A tryptophan with a row of arginines running along the helix beside it is the landmark of this site on the target, a DUF222 domain-containing protein. The binder is a 63-residue, three-helix minibinder.

Target sequence: MDYQTVDTQVRALSDSLRGADQATIAAEVERLKNLAALIPDDLWRARALARADRLPELITGPPPGTSEQFERAVQLQGQAASAQGSTQERIAVAESAIRAIAALADQAPAREAGTILRMNSSLARLIEELWLEDRAGLKCPVKRARSFTRHHRSTNGWRA

Starting binder sequence: MKSYEDSPEGKEAVKAFEKILKIVVKFMKELGQPEELILETIEILAEEYNVSLEKAEKIYKKL

The predicted pose of the binder on its target:
Amino acid sequence: MDYQTVDTQVRALSDSLRGADQATIAAEVERLKNLAALIPDDLWRARALARADRLPELITGPPPGTSEQFERAVQLQGQAASAQGSTQERIAVAESAIRAIAALADQAPAREAGTILRMNSSLARLIEELWLEDRAGLKCPVKRARSFTRHHRSTNGWRA
Amino acid sequence: MKSYEDSPEGKEAVKAFEKILKIVVKFMKELGQPEELILETIEILAEEYNVSLEKAEKIYKKL
């Protein structure tokens, strides 16, 4: 038994049990907790037990992608991804967005938190890329000419 | 070494996972966020990078 098996069932049941009576929901929670108890690792067992206990909250929550927190997080992610300025200014904007998005995930309905937190992975990748550019000494904004255009002539007709 | 994590691709994925996790977890800890949200972030990143939760846990415990 692993965490992913329990988590996958919790996610599937959060959709399929919408509108089910409380006795049915309680029975599924107990079944999931019995599965979670079979996880050998203490950390992931404890988390799987907690996920099973949150199933009733997940069932009644709004659909993912509908909260004010989600919409705000999307705006912050987009603003940070398209920010202009020096490498250091862009890093600062992305770092500020990560903090704000993490705070939004804490405020959001439980069903939305993971969806919101996923946006921070892309911003963290952006920060890491910007750090690499800064360390490589690529600090000439005028010389930002980089390969770009993936060679839309990569075919070259030479696409072939 | 037959697991994905022992392959060159898997080792590179683990390195990338660790870099990204350090960035995100640093800010979540600065905000005093509950460990439940930090664990959810670890789960999300581990899935994105195809890193086992066992490996992800070991990396997180060193942060």

The structures and outcomes here all come from a prediction model rather than from measurement, so real binding may differ. Each variant is made from the current lead, initially the starting binder, and compared with it.

The p.Ile20Leu form of the binder is predicted to grip the target far less tightly. Ile20, in helix 1, rests against target Ala124 and Arg125. Leucine has the same volume but branches farther from the backbone, so shape may matter here. The model cannot place this variant reliably, leaving no new contacts to check that idea against.

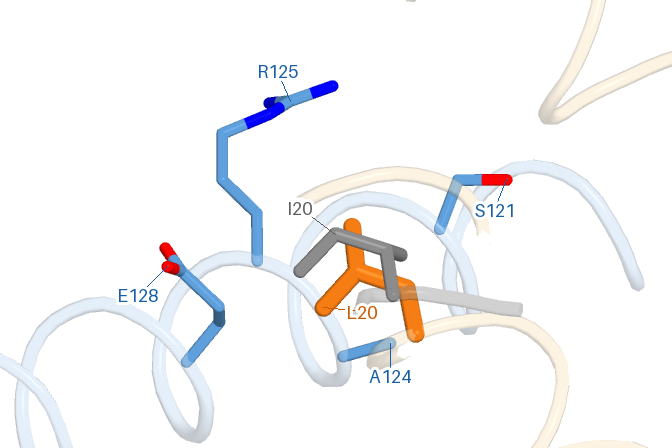
The p.Ile20Leu replacement, with the old side chain gray, the new one orange, and target Ser121, Ala124, Arg125 and Glu128 blue. The close-ups each come from a single predicted structure, whose polar contacts are dashed; the description keeps to bonds found in a majority of the models.

With p.Glu48Gln in helix 2, the computed verdict is strongly destabilizing for binding. Glu48 hydrogen-bonds to target Ser121 and forms a salt bridge with target Arg125. Glutamine can still hydrogen-bond but has no charge, which makes the lost ion pair the likely cause, although no dependable complex emerges to confirm it.

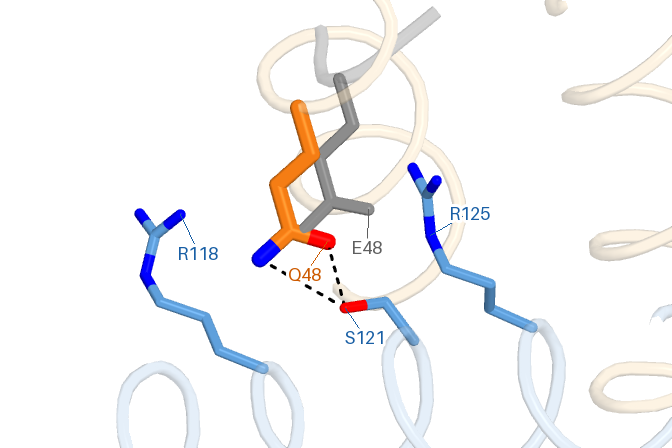
Binder p.Glu48Gln beside target Arg118, Ser121 and Arg125.

For the p.Thr41Ser variant, the interface is predicted to bind better. This helix 2 residue only grazes target Leu117, with or without threonine's methyl group, and elsewhere binder Lys19 stops packing against target Glu128. The contacts do not explain the gain. The variant becomes the current lead, so Ser41 is carried forward.

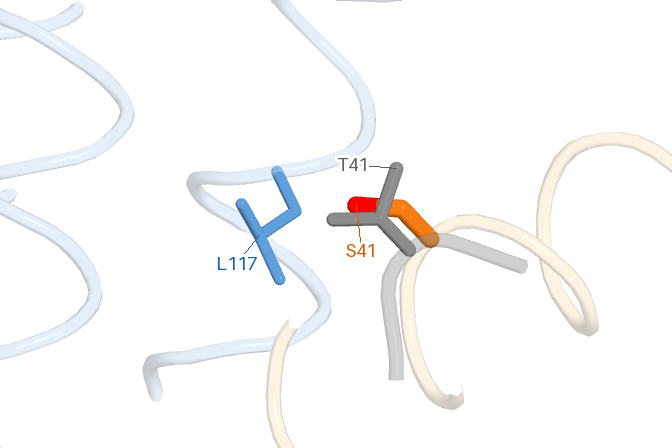
Binder p.Thr41Ser next to target Leu117.

Made on the Ser41 background, the p.Ile20Leu form is expected to hold the target less tightly. In the current lead, Ile20 touches target Ala124, Arg125 and Glu128, whereas leucine misses Glu128. Binder Ile23 also loses touch with that glutamate, while binder Lys19 regains it. Isoleucine's branching seems to fit this patch better, consistent with leucine's setback on both backgrounds.

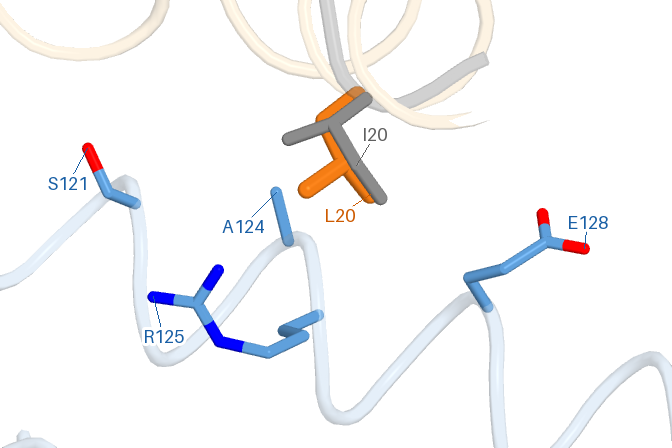
Binder p.Ile20Leu facing target Ser121, Ala124, Arg125 and Glu128.

The replacement p.Glu30Asn in helix 1 is modelled as strongly destabilizing for binding. Glu30 forms a salt bridge with target Arg99, which the shorter, neutral asparagine cannot reproduce. That is a plausible cause, but the variant's position on the target is too uncertain for its contacts to be read.

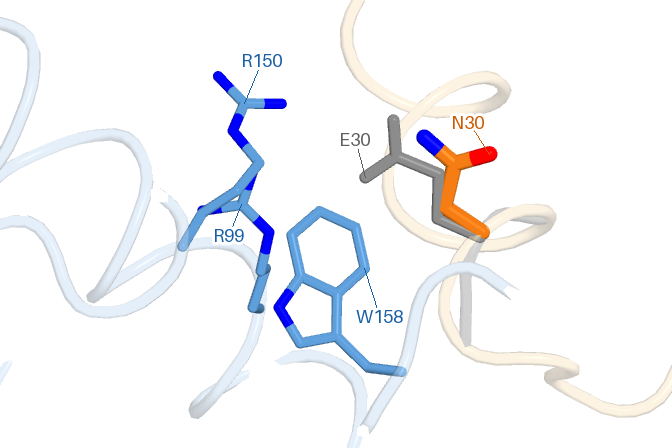
Binder p.Glu30Asn, laid onto the earlier design's pose, with target Arg99, Arg150 and Trp158.

For the p.Ile44Trp variant, predicted binding is far worse. Ile44, in helix 2, sits against target Gly114, Leu117 and Arg118. Tryptophan reaches target Arg11 and hydrogen-bonds to the Gly114 backbone, but gives up Leu117. Binder Glu47 also loses its salbridge partner, target Arg118, while binder Glu40 pairs with target Arg51. The large ring probably disturbs a close fit, at a cost its new contacts cannot repay.

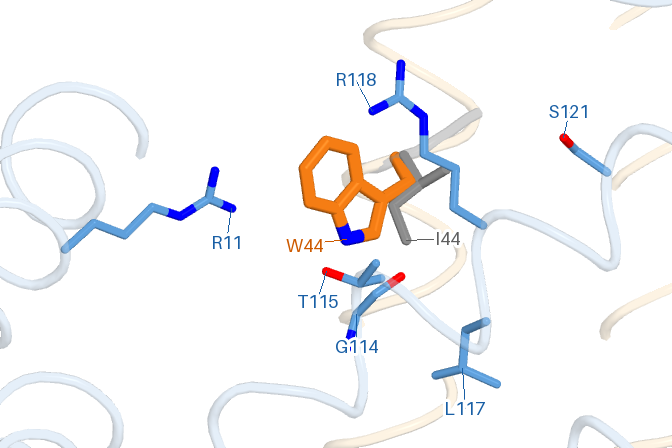
Binder p.Ile44Trp among target Arg11, Gly114, Leu117 and Arg118.

The p.Glu43Asp form is predicted to have a much weaker grip. Glu43, in helix 2, packs against and hydrogen-bonds to target Tyr3, and pairs with target Arg47 despite the like charge of target Asp7 nearby. Aspartate keeps the Tyr3 packing, the salt bridge and the unfavorable neighbor, but loses the hydrogen bond. New contacts, including a backbone hydrogen bond between binder Leu39 and target Arg47, do not compensate. Being a methylene shorter appears costly even with the charge intact.

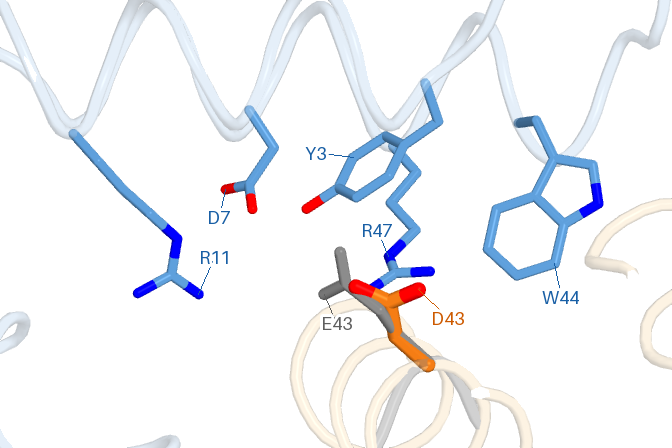
Binder p.Glu43Asp with target Tyr3, Asp7, Trp44 and Arg47.

For p.Glu30Met, the modelled verdict is a large destabilization of binding. The salt bridge to target Arg99 disappears, and methionine finds no lasting partner, although binder Met28 now touches target Ala102. Since a short polar side chain and a long nonpolar one both do badly, the negative charge is probably what counts here.

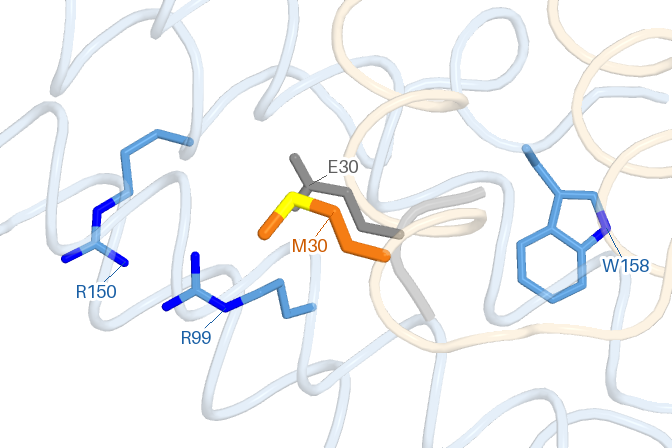
Binder p.Glu30Met shown with target Arg99, Arg150 and Trp158.

The p.Gln33Gly variant is computed to bind worse. Gln33, in the loop between helices 1 and 2, lies against target Ala102 and hydrogen-bonds to its backbone. Glycine does neither and may also loosen the loop. Binder Pro34 gains contact with target Asp106, and binder Glu40 pairs with target Arg51, but these apparently fall short of covering the loss.

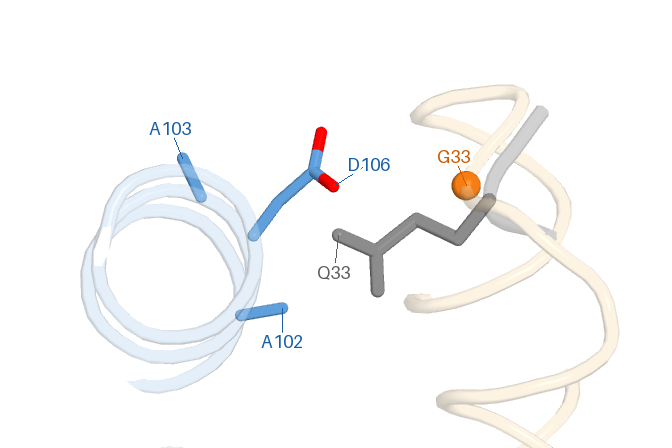
Binder p.Gln33Gly near target Ala102, Ala103 and Asp106.

The p.Ile44Thr form is expected to grip less tightly. Threonine is branched like isoleucine but smaller and polar, and it keeps target Arg118 while losing Gly114 and Leu117. Elsewhere, binder Glu40 gains a salt bridge to target Arg51 and binder Ile23 leaves target Glu128. Taken with tryptophan, this suggests a space suited to a medium-sized hydrophobic side chain.

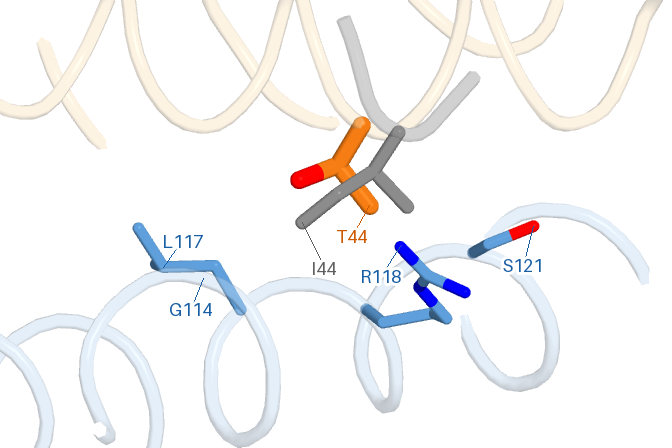
Binder p.Ile44Thr opposite target Gly114, Leu117, Arg118 and Ser121.

The change p.Glu40Tyr in helix 2 is predicted to be strongly destabilizing for binding. Glu40 lies against target Gly114 and Leu117 and hydrogen-bonds to the glycine's backbone. Tyrosine keeps that packing and adds target Arg47 and Ala113, but the hydrogen bond goes, as does binder Ile23's contact with target Glu128. Glycine leaves its backbone accessible, and a carboxylate likely uses that opening better than a bulky ring.

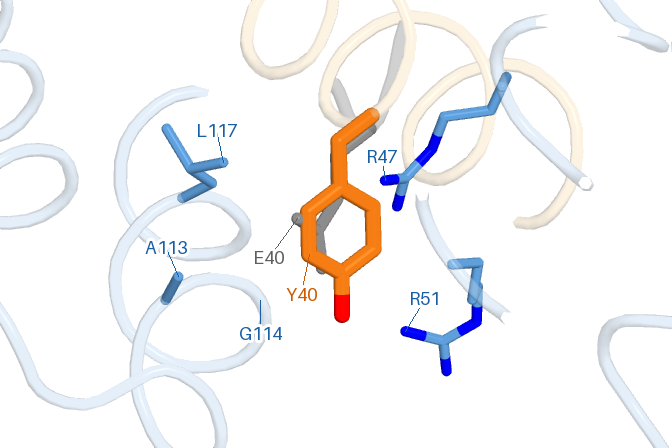
Binder p.Glu40Tyr with target Arg47, Ala113, Gly114 and Leu117.

For the p.Leu37Tyr variant, the modelled interface binds far worse. Leu37, near the start of helix 2, leans on target Asp106. Tyrosine may be too large for the spot, but without a trustworthy bound arrangement that remains a guess.

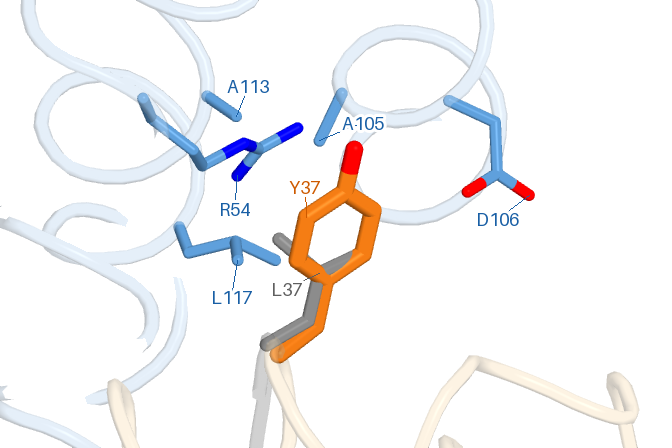
Binder p.Leu37Tyr amid target Arg54, Ala105, Asp106, Ala113 and Leu117.

The p.Glu57Gln form is predicted to grip about as tightly as the current lead. Glu57, in helix 3, touches target Leu43 and Trp44 and sits near the like charge of target Asp41. Glutamine keeps the packing, removes that repulsion and hydrogen-bonds to Trp44. Binder Glu36 and Glu43 also gain salt bridges to target Arg47 and Arg51, respectively. The contacts do not explain why all this brings no gain, and the current lead keeps Glu57.

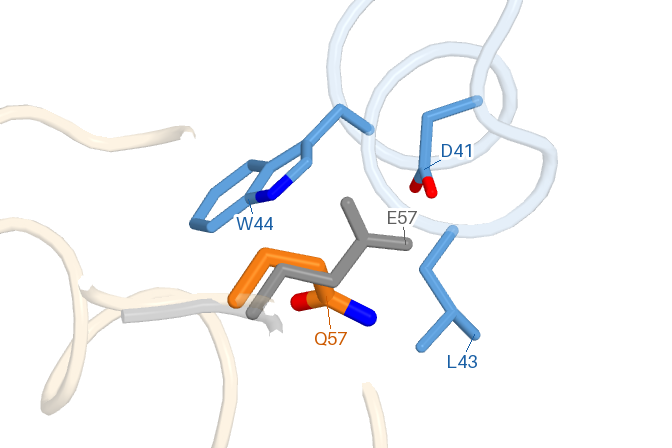
Binder p.Glu57Gln alongside target Asp41, Leu43 and Trp44.

With p.Glu43Val, the computed verdict is strongly destabilizing for binding. Valine touches target Tyr3 and Trp44 but can neither hydrogen-bond to Tyr3 nor pair with target Arg47. Binder Leu53 and Glu57 lose their packing against target Trp44 and Leu43, respectively, while binder Glu47 pairs with target Arg11. Escaping target Asp7 seems worth less than glutamate's combination of reach and charge.

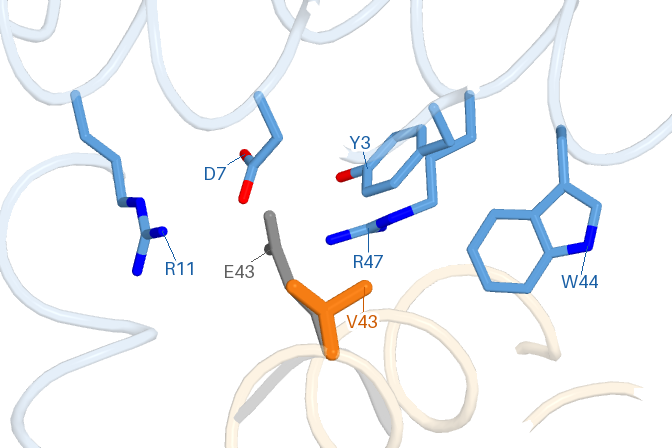
Binder p.Glu43Val surrounded by target Tyr3, Asp7, Arg11, Trp44 and Arg47.

The p.Leu31Lys variant is expected to bind worse. Leu31, at the end of helix 1, rests on target Arg99. Lysine keeps that contact, and binder Met28 picks up target Ala102, but a positive charge now sits beside the arginine. Repulsion is the likely penalty.

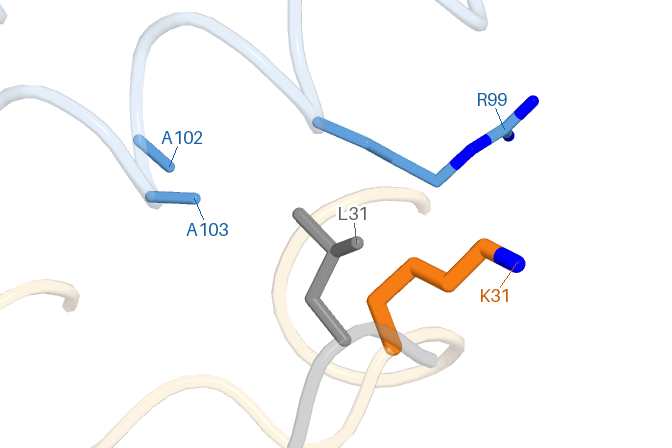
Binder p.Leu31Lys by target Arg99, Ala102 and Ala103.

The p.Phe27Leu form is predicted to grip the target more tightly. At this helix 1 position, both side chains touch target Glu95, Ile98 and Arg99. The gains appear elsewhere: binder Met28 meets target Ala102, binder Pro34 meets target Asp106, and binder Glu36 forms a salt bridge with target Arg47. The smaller leucine may let the neighboring helix and loop settle more snugly. This variant becomes the current lead, carrying Leu27 along with Ser41.

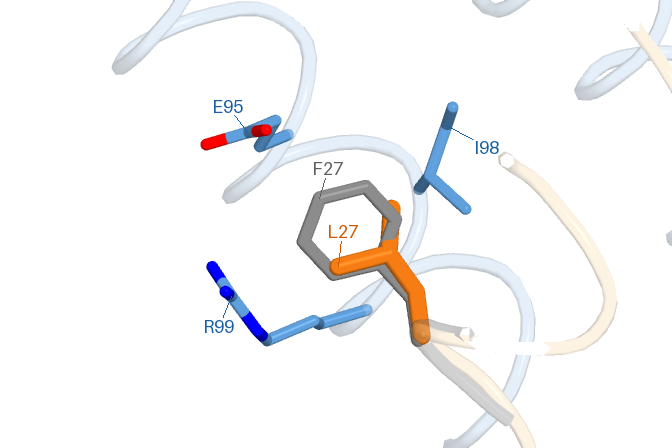
Binder p.Phe27Leu against target Glu95, Ile98 and Arg99.

The replacement p.Ile20Gln is modelled as strongly destabilizing for binding. Glutamine still touches target Ala124 and Arg125, and trades packing against target Glu128 for hydrogen bonds to that residue and the Arg125 backbone. Binder Lys19 gains a salt bridge to Glu128, while binder Glu36 loses its bridge to target Arg47. The new polar bonds probably fail to repay the cost of stripping water from an amide where isoleucine fitted.

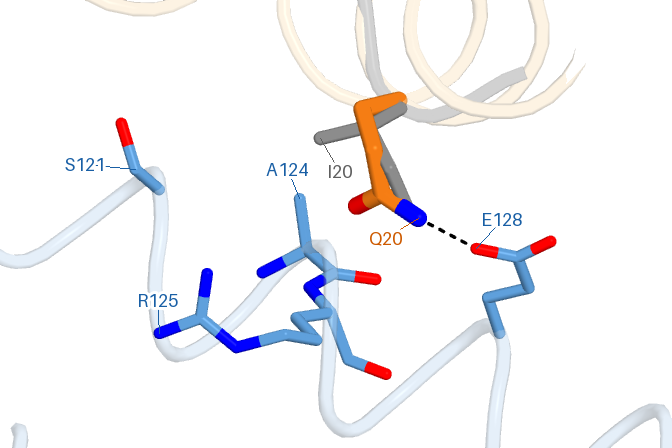
Binder p.Ile20Gln with target Ser121, Ala124, Arg125 and Glu128.

The best design overall is: MKSYEDSPEGKEAVKAFEKILKIVVKLMKELGQPEELILESIEILAEEYNVSLEKAEKIYKKL

It combines p.Phe27Leu and p.Thr41Ser, has a confidently modelled interface, and is predicted to bind far better than the starting binder.

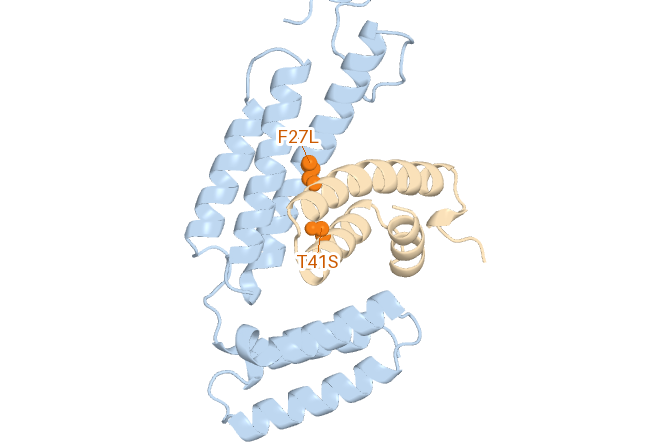
The whole final complex, with the target pale blue, the binder pale orange, and the changed side chains of binder Leu27 and Ser41 as orange spheres.

The predictions favor a binder that meets this arginine-rich surface with well-placed glutamates: Glu30 for target Arg99, Glu48 for target Ser121 and Arg125, Glu43 for target Tyr3 and Arg47, and Glu40 for the backbone of target Gly114. Among these they favor medium-sized aliphatic side chains, with Ile20 over target Ala124, Ile44 over target Gly114 and Leu117, Leu27 and Leu31 around target Arg99, and Leu37 against target Asp106. On the binder, glutamine is preferred to glycine at loop position 33 and serine to threonine at 41, while 57 accepts glutamate or glutamine. Binder Ile42 and Leu53 cover the landmark target Trp44, though their importance is untested.

The predicted changes to avoid on the binder are removing the charge at 30 or 48, shortening or removing the acid at 43, putting large aromatics at 37, 40 or 44, placing polar side chains at 20 or 44, and adding a positive charge at 31. Even leucine is a poor stand-in for Ile20 in these models, and extra contacts alone are no guarantee of better predicted binding.